Q: The starting design is an antibody Fv against a bacterial cyclic-phosphate processing Receiver domain-containing protein.

Target: MKVYLDDERPTPDGWVSARWPEDVISLLKSGRVTHISLDHDLGDDKHGTGYDVLKWIEREVATASFDPPEISIHTSNVSARQKMQLAVSSIKRFTGK

Starting design: VH: QVQLQESGPGLVKPSETLSLTCTVSGFSITSYSSHWVRQAPGKGLEWLGVIHSNGNAIYNTPFTSRLTISVDTSKNQFSLKLSSVTAADTAVYYCARLSSSDDSHWGQGTLVTVSS VL: EIVLTQSPDFQSVTPKEKVTITCRASQSVKSYLHWYQQKPDQSPKLLIKHASTLVSGIPSRFSGSGSGTDFTLTINSLEAEDAATYYCQQLYEVRTTFGQGTKLEIK

Modelled complex:
């Protein structure tokens, strides 16, 4: 299963659409997600951003030895992309992926 | 029944290496990351680090040069080595399974005294 | 590093009274804050997980509240057995940290 988190862009063919971080997290808990692609800005930062998915993954690899999916970032927000790339690198370094 | 049990010498000489083992039962350490926490007498709790079942560790910043955490998944054990100890390293050492979503589980703790 | 500051450091309390302990985080931990009780010569015991969820087997006189940076542990009717040191812990970040502790004693 490939999951695409966005509030505006059309979901690519062969991907499952997700609207909010909790939707992605629910799918990740199934163990069937092989790839995620994350936007950052979802229209209400108080509800959540794509960065929240990465923070959840970081916690789960550190506490439950979670096996993370392949992670891609498709946001146009330059500063958010940078912090999200650092989080992806941290996940990869800790899990050895 | 989830259990964690610390073992190792209770007395270590200054400048030597403190070495402890945590033996785990009731769950597999391949399913959870494993933590070490210590507490100096009369003081608060201090997190030392965490190890993933693949052998990669994250250490609390003050300990990065002296601390090694290791795991042996075949024995369901993980270990702590703290080099170049001083009296400031005298503490009760706990192994723990910490979680953001499940209950935490702690060993009973073992006092290690650093003294000549 | 996320610093957790508890208040007060120490409190002498009368049985059956309401006790409030606060924990302030240096940055938002959302709801990833836990409360522990520790009695002398014992391991920490988890009371409250995820800011407000009471752990099974913990007496209902204990409750937790708050989110973000400001959190409260409440003991509604203090019992003698509640004399202990209480710690908050954040597990919002992998590098978990603890508050400095709050010691409660019985008057």
């Amino acid at each position: 299963m490939k999951v695409y988190l966005d509030d505006e862009r059309p979901t690519p063919d062969g991907w499952v659409s997700a609207r909010w971080p909790e939707d992605v997290i629910s799918l990740l808990k199934s163990g069937r997600v092989t790839h995620i692609s994350l936007d950052h800005d979802l229209g209400d930062d108080k509800h959540g951003t794509g960065y929240d998915v990465l923070k959840w993954i970081e916690r789960e690899v550190a506490t439950a030895s979670f096996d993370p999916p392949e992670i891609s970032i498709h946001t146009s927000n330059v500063s958010a992309r940078q912090k999200m790339q650092l989080a992806v690198s941290s996940i990869k370094r800790f899990t050895g992926k | 029944q989830v259990q964690l049990q610390e073992s190792g010498p209770g007395l270590v000489k200054p400048s030597e290496t403190l070495s402890l083992t945590c033996t785990v039962s009731g769950f597999s350490i391949t399913s959870y990351s494993s933590h070490w926490v210590r507490q100096a007498p009369g003081k608060g709790l201090e997190w030392l680090g965490v190890i993933h079942s693949n052998g990669n560790a994250i250490y609390n910043t003050p300990f990065t040069s002296r601390l090694t955490i290791s795991v042996d998944t075949s024995k369901n054990q993980f270990s702590l080595k703290l080099s170049s100890v001083t009296a400031a390293d005298t503490a009760v050492y706990y192994c723990a399974r910490l979680s953001s979503s499940d209950d935490s589980h702690w060993g009973q703790g073992t006092l290690v005294t650093v003294s000549s | 590093e996320i610093v957790l500051t508890q208040s007060p450091d120490f409190q002498s309390v009368t049985p059956k009274e309401k006790v409030t302990i606060t924990c302030r985080a240096s940055q938002s931990v959302k709801s990833y804050l836990h409360w522990y009780q520790q009695k002398p010569d014992q391991s920490p015991k988890l009371l409250i997980k995820h800011a407000s969820t009471l752990v099974s087997g913990i007496p209902s006189r204990f409750s937790g509240s708050g989110s973000g940076t400001d959190f409260t542990l409440t003991i509604n009717s203090l019992e003698a057995e509640d004399a202990a040191t209480y710690y908050c812990q954040q597990l919002y970040e992998v590098r978990t940290t603890f508050g400095q502790g709050t010691k409660l004693e019985i008057k």

How does it sit?

A: Numbering each chain sequentially, heavy Val50, His52, Asn56 and Ile58 gather around target Phe94, while heavy Ser33 hydrogen-bonds to the target backbone from Val61 to Thr63. Light Tyr32 and Tyr92 hold target Arg59, and light Lys30 and Glu93 form salt bridges with target Asp52 and Lys55. All structures and binding changes here are predicted, not measured.

Q: Does the candidate with heavy Ser53 to Gln and light Tyr92 to Glu hold the target more tightly?

A: Seemingly not; its predicted grip loosens. Heavy Ser53 grazes target Ser65, and light Tyr92 rests against target Lys55 while its backbone bonds to Arg59. The candidate cannot be placed reliably; losing the aromatic ring may matter, but either mutation could be responsible.

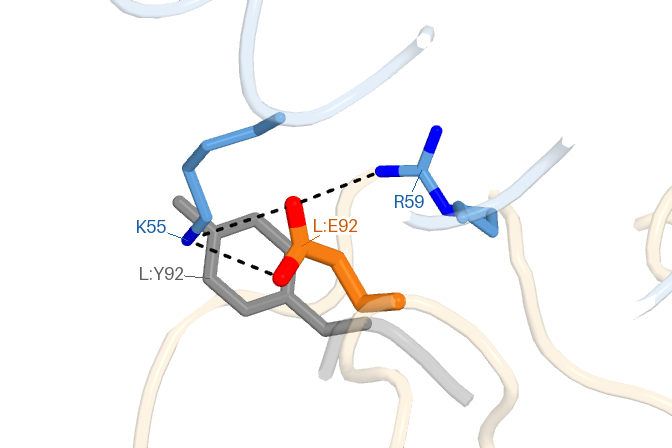
Light Tyr92 to Glu, with the old side chain gray, the new one orange, and target Lys55 and Arg59 blue. Here and below, any dashes link polar atoms that lie close in one sampled model; the text follows the consensus of the predictions, so the two can differ.

Q: Is the binder improved by heavy Asn54 to Ser?

A: It appears so in the predictions, and this becomes the baseline. The hydrogen bond moves from the backbone of target Thr95 to that of Phe94. Heavy His52 gains contact with target Thr95, though heavy Ser33 and Asn56 each lose a hydrogen bond. The shorter side chain may let the loop settle closer.

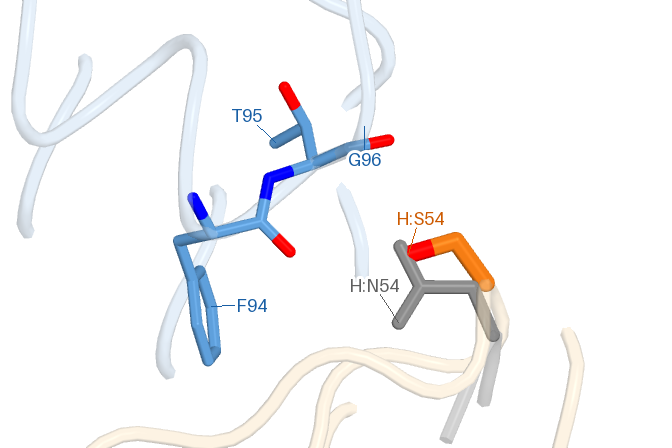
Heavy Asn54 to Ser beside target Phe94, Thr95 and Gly96.

Q: What's the outcome of heavy Ser53 to Thr with heavy Ile58 to Glu?

A: A large predicted reduction. No dependable pose emerges. Heavy Ser53 only brushes target Ser65, whereas heavy Ile58 lies against target Phe94, so putting a charge beside that hydrophobic ring is the likelier cause.

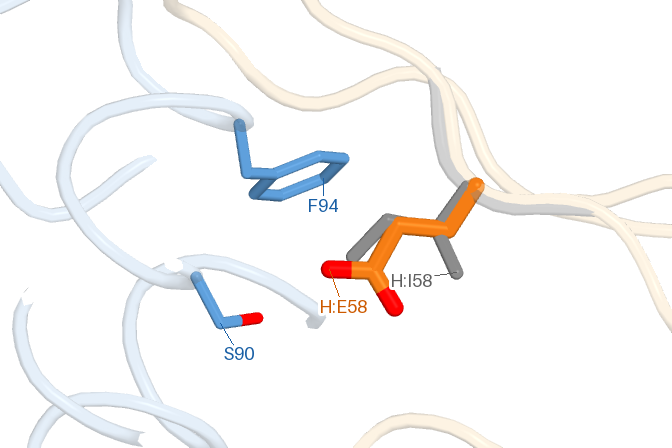
Heavy Ile58 to Glu, overlaid on the baseline pose near target Ser90 and Phe94.

Q: Does heavy Thr30 to Ser tighten the hold?

A: Seemingly not; the modelled grip stays similar, and the baseline stands. Either residue just skims target Ser65, so threonine's methyl group probably contributes little.

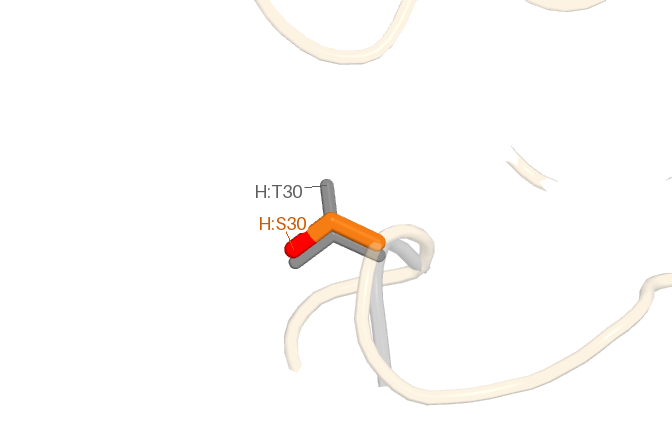
Heavy Thr30 to Ser, with no target residue close enough to draw.

Q: Is heavy Asn56 to Glu an improvement?

A: It appears not; predicted binding worsens sharply. Asparagine leans on target Phe94, and with glutamate the complex has no trustworthy arrangement. A longer, charged side chain may fit poorly at this hydrophobic patch.

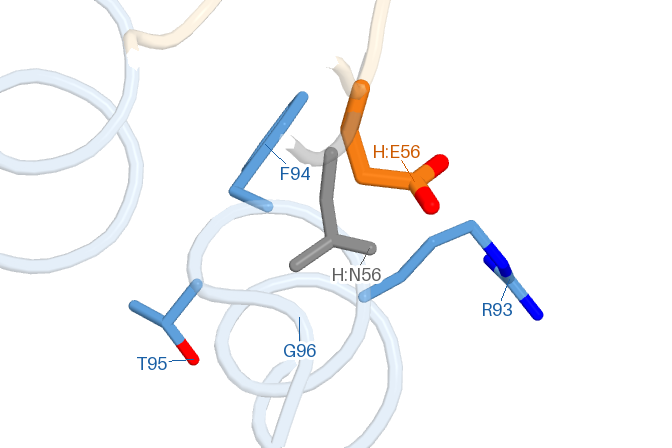
Heavy Asn56 to Glu near target Arg93, Phe94 and Thr95.

Q: What comes of heavy Ser33 to Trp with heavy Ile51 to Trp?

A: A steep fall in computed binding. Heavy Ser33 now hydrogen-bonds to target Val61, Thr63 and Ser65, while heavy Ile51 hardly reaches target Phe94. The candidate's placement is uncertain, plausibly because tryptophan cannot fit where serine nestles against the backbone.

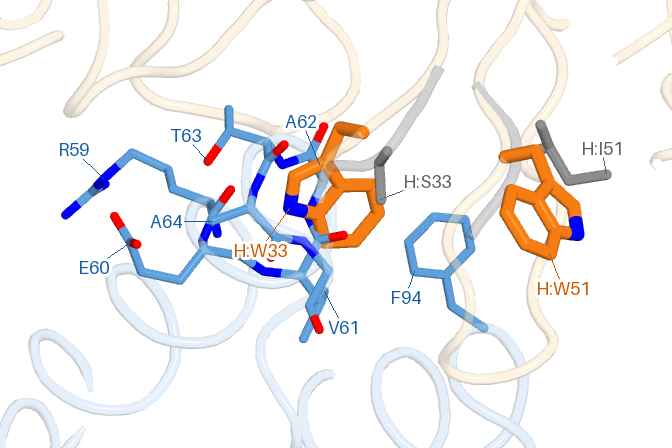
Heavy Ser33 to Trp and Ile51 to Trp, overlaid on the baseline pose near target Arg59 through Ser65 and Phe94.

Q: Does the candidate with heavy Ala57 to Pro and heavy Ser101 to Glu hold on more tightly?

A: Seemingly yes, by prediction, and both join the baseline. Proline, like alanine, scarcely meets target Phe94. Heavy residue 101, previously without a lasting contact, now sits near target Glu60, a normally unfavorable pairing of like charges. Heavy Ser100 gains contact with target Arg59, and proline may stiffen its loop, but neither mutation can be credited alone.

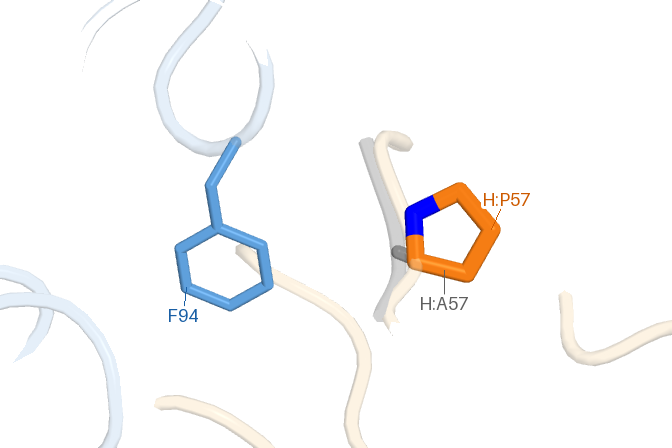
Heavy Ala57 to Pro near target Phe94.

Q: Is the binder improved by heavy His52 to Leu with heavy Leu98 to Gln?

A: It appears not; modelled binding is far worse. Heavy His52 touches target Val61, Ser65, Phe94 and Thr95, while heavy Leu98 only grazes target Thr63. No reliable pose remains, perhaps because leucine cannot replace a flat, polar ring bridging two stretches of the target.

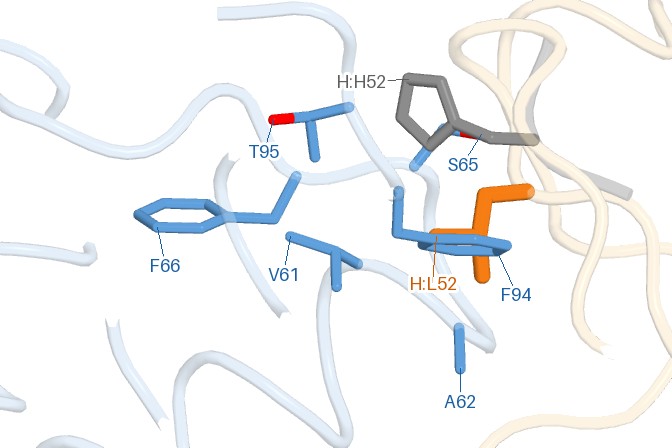
Heavy His52 to Leu, overlaid on the baseline pose among target Val61, Ser65, Phe94 and Thr95.

Q: What's the outcome of light Tyr32 to Trp with light Leu91 to Trp?

A: No meaningful predicted shift, so neither is kept. Light Trp32 lies against target Trp56 and Arg59 but lacks tyrosine's hydrogen bond. Light Trp91 turns faint contacts with target Arg59 and Thr63 into real packing and adds a backbone bond to Arg59. Heavy Ser33 and His52 lose contacts with target Ser65, which may cancel those gains.

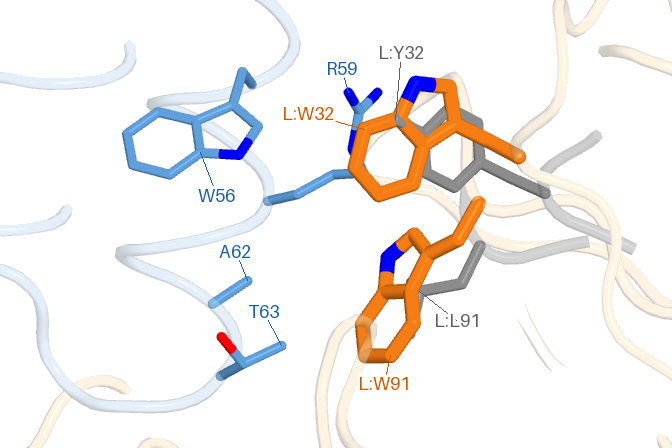
Light Tyr32 to Trp and Leu91 to Trp beside target Trp56, Arg59, Ala62 and Thr63.

Q: Do heavy His35 to Val and heavy Asn56 to Glu strengthen the grip?

A: Seemingly not; the computed grip loosens greatly. Heavy Glu56 keeps contact with target Phe94 and forms a salt bridge with Arg93, and heavy Glu101 gains bonds to target Lys29 and Trp56. But valine loses histidine's hydrogen bond to the target Ala62 backbone, and heavy Ser33 shifts its bond from target Val61 to Ala62. New salt bridges apparently cannot offset the disturbed fit.

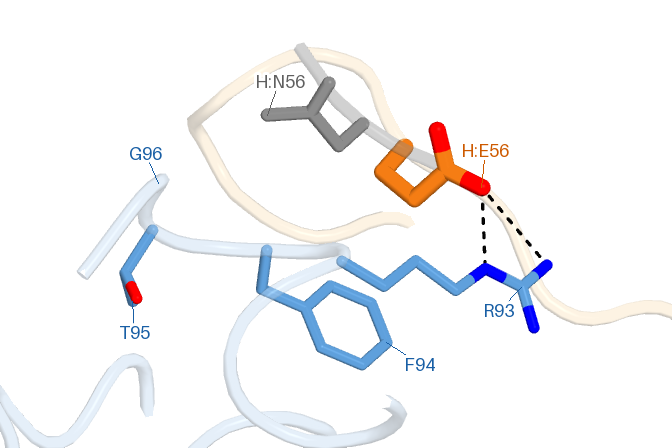
Heavy Asn56 to Glu beside target Arg93 through Gly96.

Q: Does heavy Asn56 to Pro improve the binder?

A: It appears not; predicted binding drops severely. Asparagine's contact with target Phe94 gives way to an uncertain pose. Proline restricts the backbone and may distort this turn.

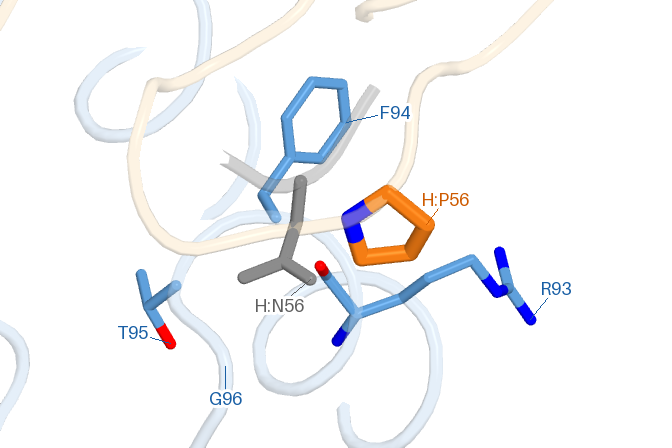
Heavy Asn56 to Pro near target Arg93, Phe94 and Thr95.

Q: What results from heavy Ser33 to Lys with light Tyr32 to Asp?

A: A large reduction in expected binding. Serine's hydrogen-bonding hydroxyl and tyrosine's ring against target Arg59 both disappear, and no convincing pose forms. Aspartate could in principle pair with arginine, but lysine probably overcrowds serine's site.

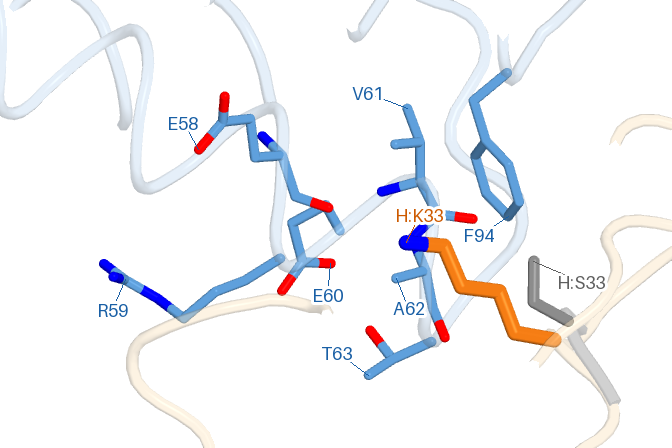
Heavy Ser33 to Lys, overlaid on the baseline pose near target Glu58 through Thr63 and Phe94.

Q: Does the candidate with light Tyr32 to Phe and light Val94 to Thr hold more tightly?

A: Seemingly not; its modelled grip weakens. Phenylalanine still rests on target Arg59 but cannot hydrogen-bond to it, and light Tyr92 also loses its bond there. Threonine keeps valine's contact with target Ala62 and trades packing on Glu58 for a bond to its backbone. The lost arginine bonds may explain the decline.

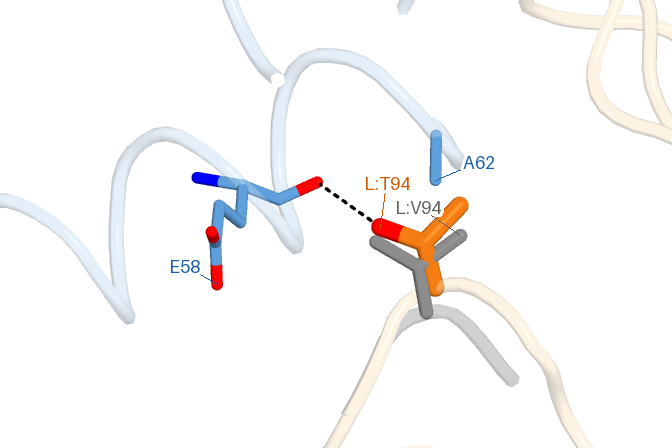
Light Val94 to Thr beside target Glu58 and Ala62.

Q: Is the binder improved by heavy Thr30 to Ser with light Arg95 to Pro?

A: It appears so, by a large predicted margin, and both enter the baseline. Heavy residue 30 still just brushes target Ser65, and light residue 95 has no stable target contact either way. Heavy Ser33 and His52 gain bonds to the target Ser65 backbone, while light Val94 loses its packing. Since heavy Ser30 alone changes little in an earlier baseline, proline is the likelier contributor, perhaps by reshaping its loop.

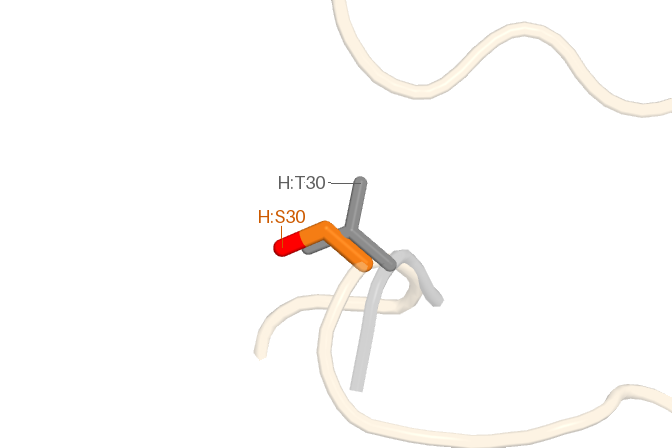
Heavy Thr30 to Ser, with no target residue within drawing range.

Q: What's the outcome of heavy Ile58 to Pro with heavy Leu98 to Val?

A: A large predicted loss. Heavy Ile58 presses on target Phe94, heavy Leu98 hardly touches target Thr63, and the candidate has no dependable placement. Proline may disrupt both the packing and its own strand, though the mutations are not separated.

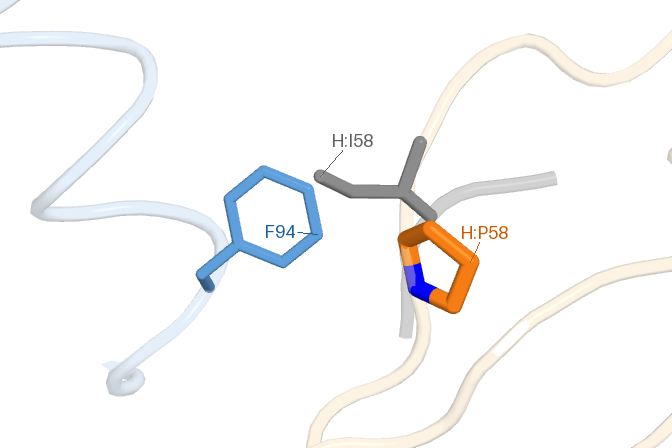
Heavy Ile58 to Pro near target Phe94.

Q: Which design comes out best overall?

A: The one carrying heavy Thr30 to Ser, Asn54 to Ser, Ala57 to Pro and Ser101 to Glu, plus light Arg95 to Pro. It is predicted to bind far better than the start, with a confidently modelled interface.

Its sequence: VH: QVQLQESGPGLVKPSETLSLTCTVSGFSISSYSSHWVRQAPGKGLEWLGVIHSSGNPIYNTPFTSRLTISVDTSKNQFSLKLSSVTAADTAVYYCARLSSEDDSHWGQGTLVTVSS VL: EIVLTQSPDFQSVTPKEKVTITCRASQSVKSYLHWYQQKPDQSPKLLIKHASTLVSGIPSRFSGSGSGTDFTLTINSLEAEDAATYYCQQLYEVPTTFGQGTKLEIK

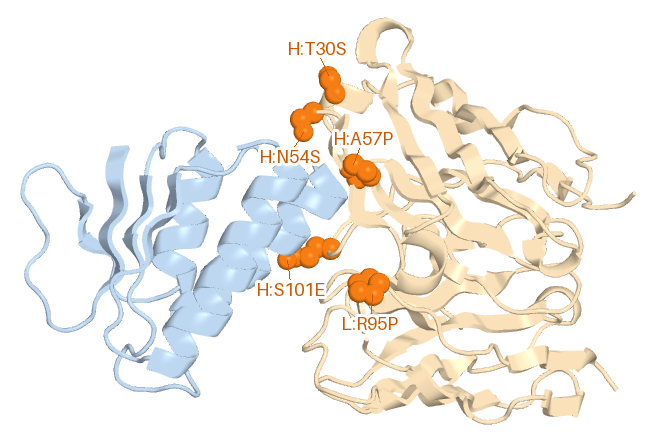
The final complex, with the target pale blue, the binder pale orange and side chains differing from the start as orange spheres.

Q: What does this target want from a binder?

A: The predictions favor small, polar heavy Ser33, with heavy His35 and His52, hydrogen-bonding along target Val61 to Phe66. Target Phe94 suits hydrophobic heavy Val50 and Ile58 and neutral Asn56, with a short heavy Ser54 nearby. Target Arg59 suits an aromatic at light 32, such as hydrogen-bonding tyrosine, while light Lys30 and Glu93 complement target Asp52 and Lys55. Proline appears welcome off the main contacts, at heavy 57 and light 95. The predictions disfavor glutamate or proline at heavy 56 and, judging from paired mutations, the same residues at heavy 58, bulk at heavy 33, and loss of either histidine.